Edits to a nanobody against a bacterial NADAR domain-containing protein

Target, the NADAR domain-containing protein: MRRIGNITAFFGAADVLSNWHPCHFTYHEVAFTSTEQFMMYAKAMLFDDHDTASKILAASLPREQKRLGRAVRGFDNASWERCRESIMFVGCREKFRQNAELAAVLRDTGSSVLVEASPYDRIWGVGLGETDPRLADSSNWQGLNLLGKTLMRVRDVLFPQ

Starting nanobody (the binder), numbered sequentially along its chain: EVQLQESGGGLVQAGGSLRLSCAASGSFLGLYRSGWYRQAPGKQREVVAVISVTEKINYVDSVKGRFTISRDNAKNTVYLQMNSLKPEDTAVYYCNVRELLARAKGEWGKGTLVTVSS

In silico complex, binder last:
Amino acid sequence: MRRIGNITAFFGAADVLSNWHPCHFTYHEVAFTSTEQFMMYAKAMLFDDHDTASKILAASLPREQKRLGRAVRGFDNASWERCRESIMFVGCREKFRQNAELAAVLRDTGSSVLVEASPYDRIWGVGLGETDPRLADSSNWQGLNLLGKTLMRVRDVLFPQ
Amino acid sequence: EVQLQESGGGLVQAGGSLRLSCAASGSFLGLYRSGWYRQAPGKQREVVAVISVTEKINYVDSVKGRFTISRDNAKNTVYLQMNSLKPEDTAVYYCNVRELLARAKGEWGKGTLVTVSS
């Protein structure tokens, strides 16, 4: 994690705020090892692809979980776009609610703007890497930062001021 | 935890219309499979209409063309528009919602009575 003025930028599995960070949480009696696994499992269940959902739960690596999520049968982008932020909120909320040491890292970001500094992801991240000087000014961002926005919502719910 | 409030039931003459509402609080209904069920006196509860999380819709044959289920995500509410009502539609109507990833039964409303007079 890197602080840039009022911005906290994060990227990669070593960062607690990353969807690829190893954790353990349960939701409706199903166990998850990352937020990525939760997201891809929920995506498969959204489109009734139970075979892919089972493979996602059996996959230990976020890279494989993501690959399986790209193969979900019956995918409809309009339905996914309508649901994906609510799904991410539930996954992130449970990750931090069930893991006090991880929740402390989220709390300690204070009121800073959380940014997924991914050069590859323009939906969940900002399309700029952690070392890109353009991160400092949000007018330069190349992505929606839906993960950063979701994490700020979860921070507000778990640590109300 | 989702909480449900049903409304819109009442007495109506055959051929008339009613609109049932099921307002949810505590969770976003867009992640829920939602449905309307009914139970006539002395009968088992039966499905009337279901709308999936992806907005696929199914009706029991006896109401097709007369009833329309819909979900308004901005109002967090599921509706059942009931047109061309018949005496055999007389029942207590129940809302049920079940979250996308839940494996158990969903949450039920308390029901609203619809009486269709001849």

All structures here are computed rather than measured, as is every judgment of whether an edit strengthens, weakens or maintains binding.

The first design carries L101->V/A102->Y in the binder's CDR3 and is computed to be strongly unfavorable. In the parent, L101 lies against the target's Y27, F38, Y41, A42 and M45, and A102 rests on target H28. The edited binder has no reliable placement. Valine may be too short for this largely aromatic pocket, or tyrosine too bulky beside the histidine.

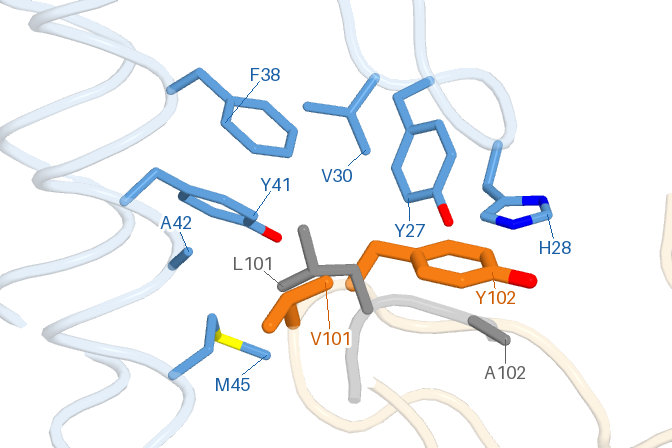
L101->V/A102->Y near target Y27, H28, F38 and Y41, with old side chains in gray, new ones in orange and target residues in blue. Each close-up shows one of several predicted models, with close polar atoms joined by dashes; some don't hold up in repeat predictions, and the text doesn't count them.

With L100->Q/A102->R, computed binding goes down sharply. The parent's L100 makes a nonpolar contact with target L46, which a polar glutamine would be expected to serve poorly, and arginine puts a long, charged chain where only a methyl group meets target H28. The complex is too uncertain to show which matters more.

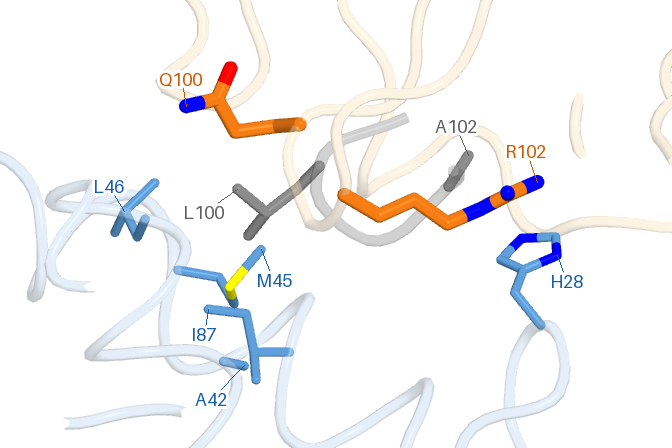
L100->Q/A102->R beside target H28, M45, L46 and I87.

The predicted effect of L31->E/L100->I is strongly negative, and no dependable binding mode emerges. The binder's L31, in CDR1, sits against C83, S86 and I87 on a target helix, where a carboxylate would probably shed water without finding a countercharge. Isoleucine keeps position 100 nonpolar, although its branching could alter the fit against target L46.

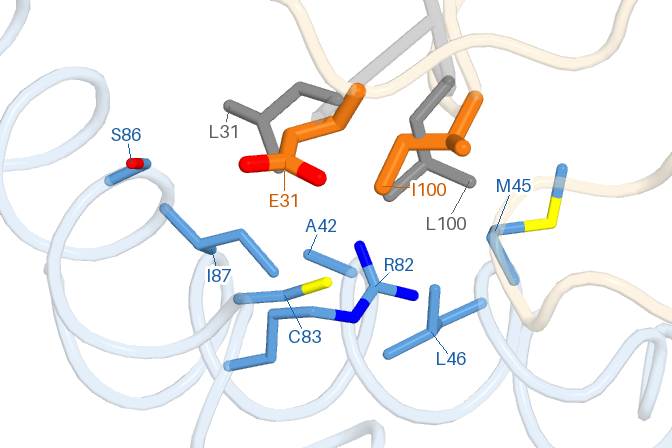
L31->E/L100->I with target L46, C83, S86 and I87.

E99->Y/A102->M, both in CDR3, is computed to be very unfavorable. The parent's E99 hydrogen bonds to target Y27 and H28 and also leans on the Y27 ring. Tyrosine is unlikely to reproduce the carboxylate's geometry, and methionine adds bulk by the same histidine, but the position of the edited binder is unresolved.

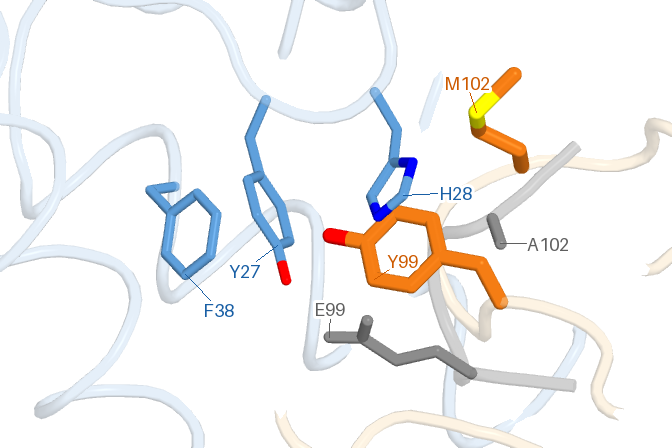
E99->Y/A102->M next to target Y27, H28 and F38.

Computed binding also goes down steeply for V53->R/L101->V. The first edit puts a charge in CDR2 where valine touches target L46, and the second again shortens the leucine in the aromatic pocket. Either could weaken nonpolar packing, and the model offers no trustworthy arrangement to distinguish them.

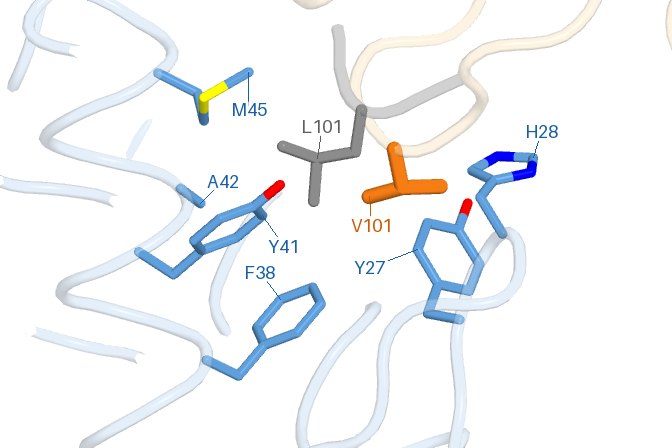
L101->V, laid onto the parent's pose, among target Y27, F38, Y41, A42 and M45.

For G30->L/L100->S, the predicted effect is large and negative, with no settled complex. G30 in the binder's CDR1 only grazes target C83, and leucine there might crowd the helix or restrict the loop. Serine at 100 removes most of the nonpolar surface that meets target L46.

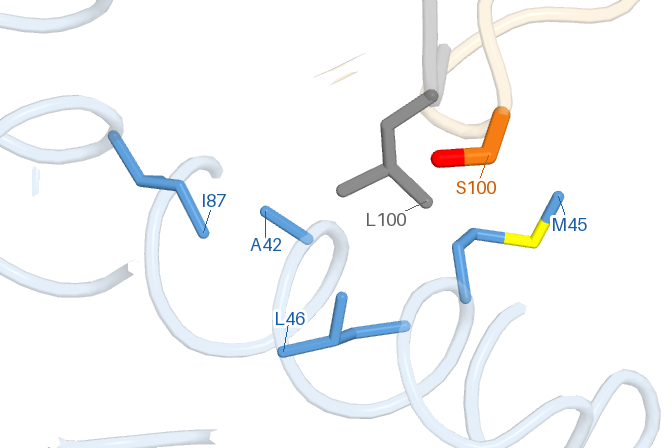
L100->S facing target A42, M45, L46 and I87.

The design with L101->F/R103->K is computed to be unfavorable. F101 still meets target Y27, F38, Y41 and A42, but trades M45 for H28, which suggests that the ring sits differently from leucine. In CDR3, R103 hydrogen bonds to target Y41, whereas K103 finds no lasting partner. The binder's T54 gains a backbone hydrogen bond to target R82, and its E55 gains packing on that arginine, apparently without compensating.

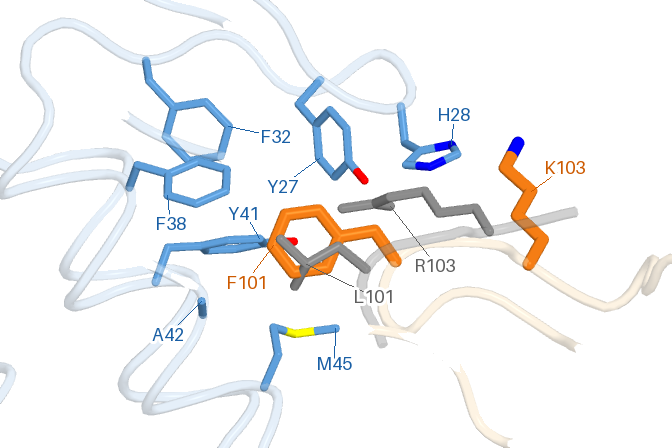
L101->F/R103->K with target Y27, H28, F38, Y41 and M45.

L31->D/L101->N makes computed binding go down drastically, leaving the binder without a credible position. Both new residues are shaped somewhat like leucine but are polar. The likely cost is placing a charge against target C83 and I87 and an amide among the pocket's aromatic rings.

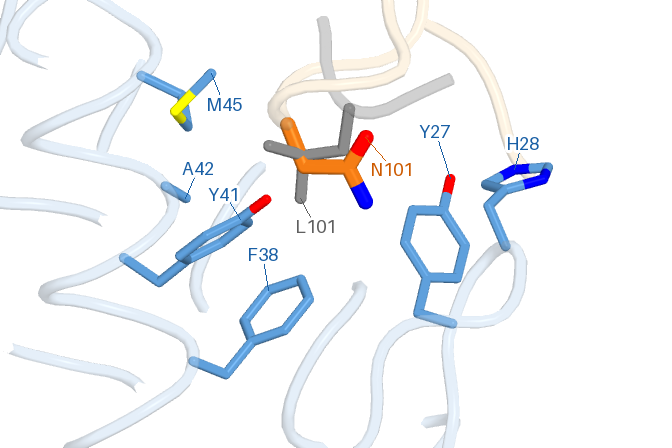
L101->N surrounded by target Y27, F38, Y41, A42 and M45.

F28->W/L100->K has a strongly negative predicted effect. The binder's F28, in CDR1, only brushes target R82 and S86, so its contacts say little about how tryptophan would fit. Lysine brings a charge to the nonpolar contact with target L46, a plausible cause, although the new complex cannot be placed with confidence.

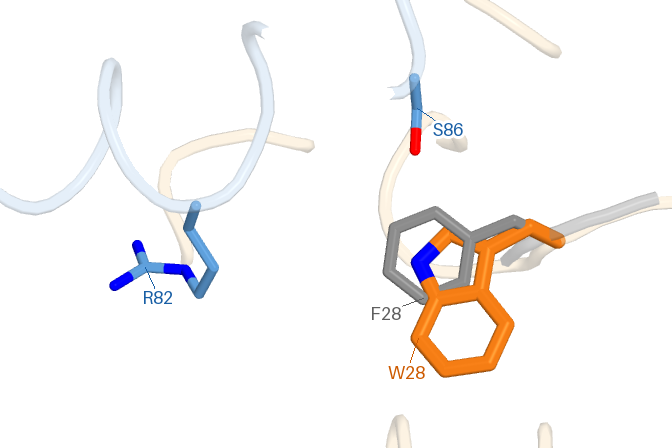
F28->W, laid onto the parent's pose, near target R82 and S86.

Combining E99->Y/L101->F is computed to be highly unfavorable. F101 allowed a defined complex when paired with K103, but does not here. This points toward the replacement of E99, whose hydrogen bonds to target Y27 and H28 may steady CDR3, or toward crowding by the added rings.

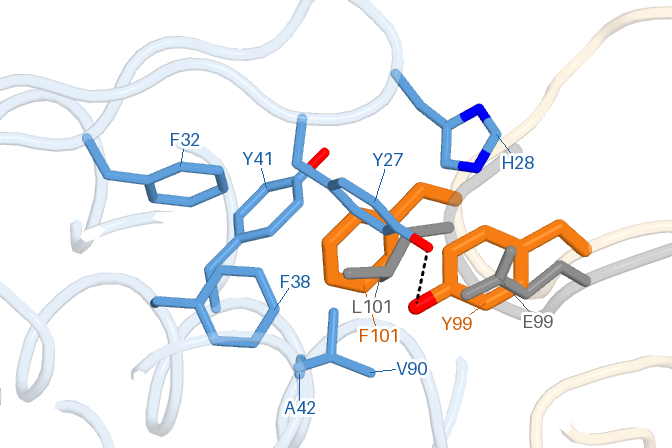
E99->Y/L101->F beside target Y27, H28, F38 and Y41.

With E99->Q/L101->F, computed binding goes down. Q99 touches target H28 but loses the glutamate's hydrogen bonds, F101 loses target M45, and the binder's A102 leaves H28. Elsewhere the binder's L31 reaches target V90 and its T54 backbone bonds to target R82. Since F101 is common to this design and the previous one, glutamine appears less disruptive than tyrosine at 99, though it does not reproduce the carboxylate's contacts.

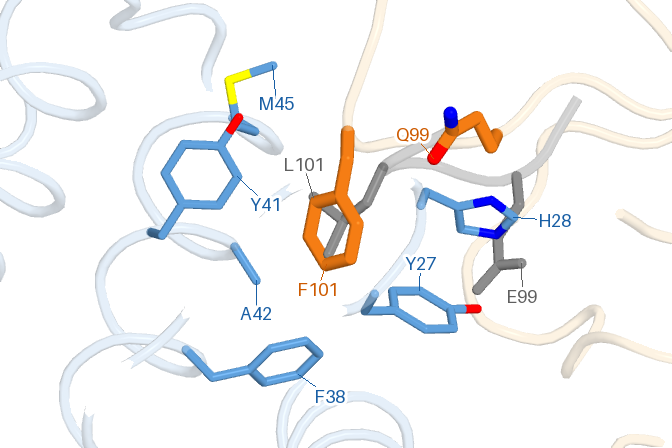
E99->Q/L101->F with target Y27, H28, F38, Y41 and M45.

The predicted effect of T54->R/R103->I is positive. In CDR2, R54 keeps threonine's packing on target L46, F47 and S79, and adds a salt bridge to D48 and a hydrogen bond to the L46 backbone. Arginine seems suited here because its stem can cover nonpolar surface while its tip reaches an acidic loop residue. The binder's E55 also gains packing on target R82. I103 gives up the bond to target Y41 and only skims H28, so that bond appears dispensable. Both edits are carried into the new parent.

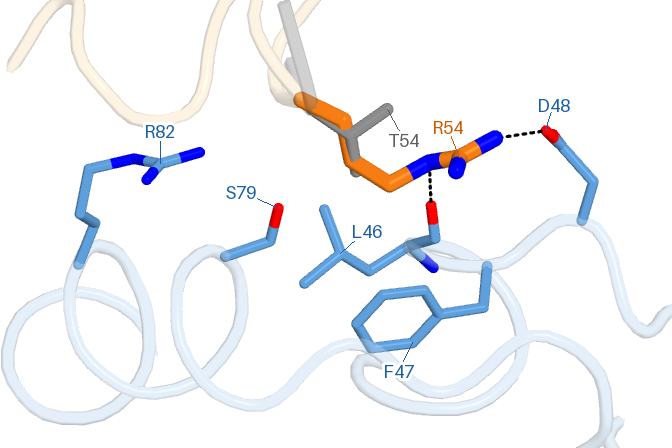
T54->R with target L46, F47, D48, S79 and R82.

On this parent, L31->Y/A102->G is computed to be severely unfavorable and yields no clear binding mode. Tyrosine may be too large for the spot on target C83, S86 and I87. Glycine removes the methyl group that touches target H28 and could loosen CDR3.

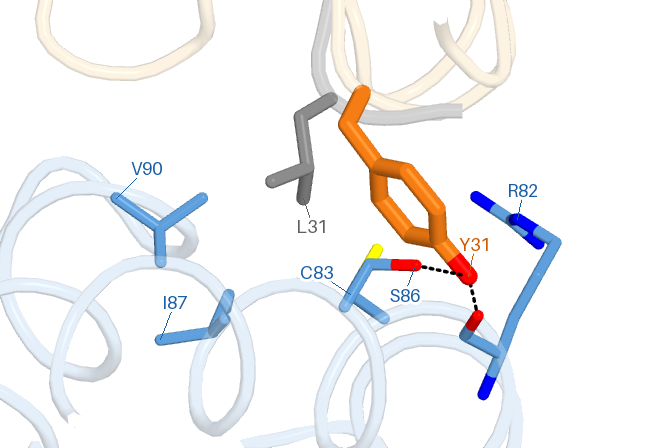
L31->Y against target C83, S86, I87 and V90.

Computed binding goes far down with L31->V/R54->Y, and the binder's placement becomes uncertain. Valine remains nonpolar but has less reach toward target C83 and I87. Tyrosine cannot form arginine's salt bridge with target D48, so both packing and charge pairing may suffer.

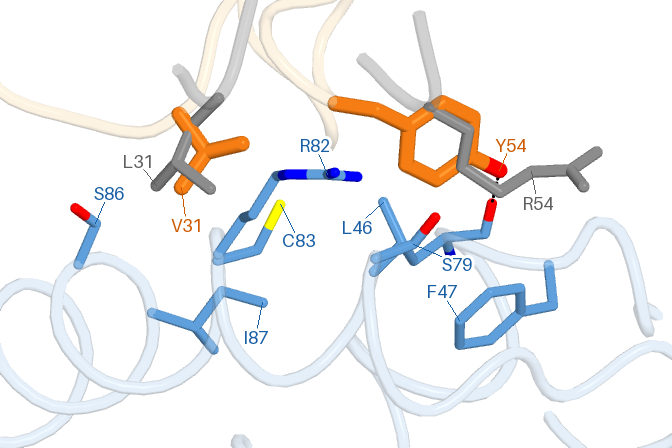
L31->V/R54->Y near target L46, F47, C83 and I87.

In the design with G30->N/E55->L, computed binding goes up. Where glycine hardly meets target C83, N30 hydrogen bonds to target S86 and the R82 backbone, suggesting that a compact amide suits the polar groups of this helix. In CDR2, L55 loses the salt bridge to target R82 but still lies against that side chain. The binder's F28 additionally picks up target F89. The separate contributions are unknown, and both edits pass to the new parent.

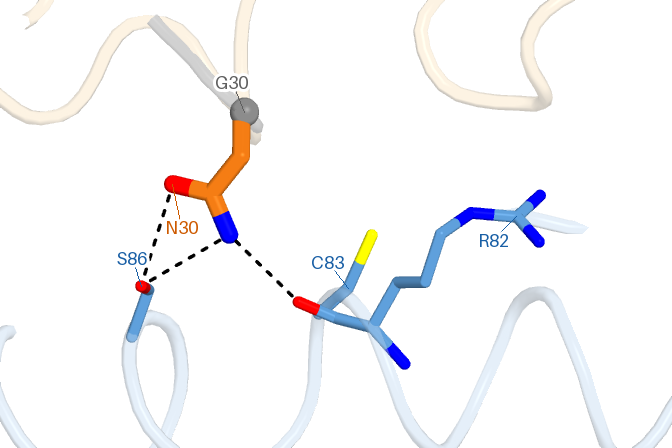
G30->N alongside target R82, C83 and S86.

F28->L/L100->F is computed to be favorable. In the current parent, L100 touches target M45 and L46, and F100 extends this to A42 and I87, probably filling more of the nonpolar surface between the helices. L28 keeps target F89 but lets go of S86 and V90, and the binder's R54 loses its hydrogen bonds to the target's L46 backbone and to R82. The broader packing of F100 is the likelier source of the gain, though it is not tested alone. This design becomes the parent.

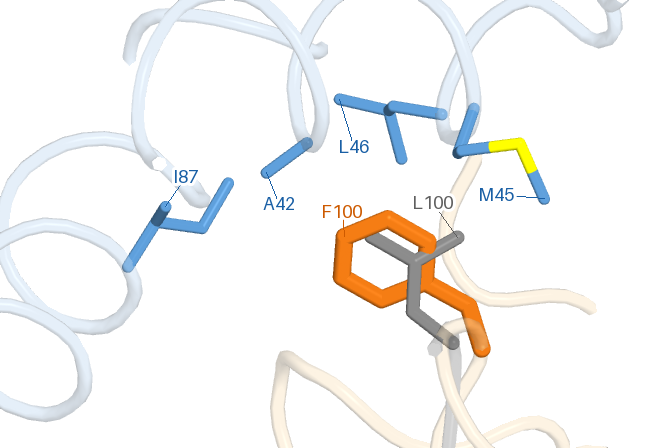
L100->F with target A42, M45, L46 and I87.

For L31->Q/L101->V, the predicted effect is heavily negative, and no reliable complex is obtained. Glutamine brings a polar group to target C83 and I87, while valine presumably underfills the pocket around target F38 and Y41. The parent is retained.

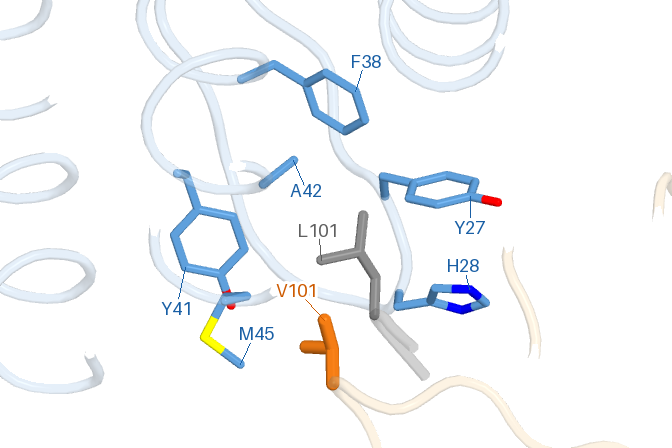
L101->V, laid onto the parent's pose, with target Y27, F38, Y41, A42 and M45.

The best design overall carries F28->L/G30->N/T54->R/E55->L/L100->F/R103->I. Its interface is modelled with confidence, and its predicted binding is far better than that of the starting nanobody.

Final sequence: EVQLQESGGGLVQAGGSLRLSCAASGSLLNLYRSGWYRQAPGKQREVVAVISVRLKINYVDSVKGRFTISRDNAKNTVYLQMNSLKPEDTAVYYCNVREFLAIAKGEWGKGTLVTVSS

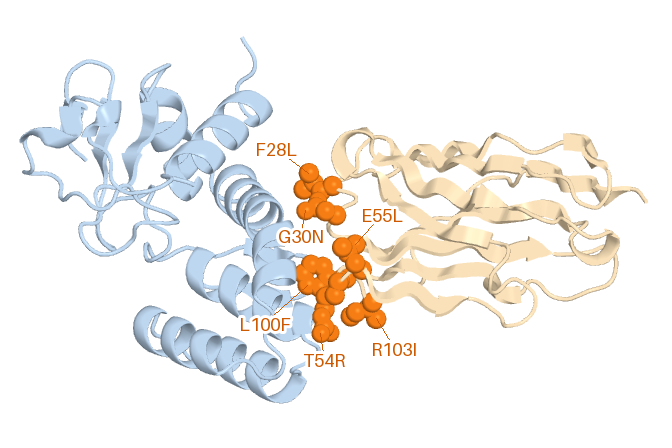
The whole final complex, with the target in pale blue, the binder in pale orange and side chains that differ from the start as orange spheres.

For this target, the predictions favor a nonpolar core made of binder L101 in the pocket of target Y27, F38, Y41, A42 and M45, binder F100 across target A42, M45, L46 and I87, and binder L31 on target C83, S86 and I87. The binder's V53 adds cover on target L46, while its L28 and L55 rest on target F89 and R82, respectively. Around this core they favor well-placed polar groups: a carboxylate at 99 for target Y27 and H28, an arginine at 54 for target D48, and an asparagine at 30 for target S86 and the R82 backbone. The starting salt bridge from binder position 55 and hydrogen bond from position 103 appear expendable.

The predictions argue against polar or charged side chains at binder positions 31, 100 and 101. Nonpolar character alone seems insufficient, since designs with valine or an aromatic ring at 31 or 101 also rank lower, as do all those replacing E99 or the small A102 beside target H28. Because every design pairs two edits, these preferences are inferences from recurring patterns rather than isolated effects.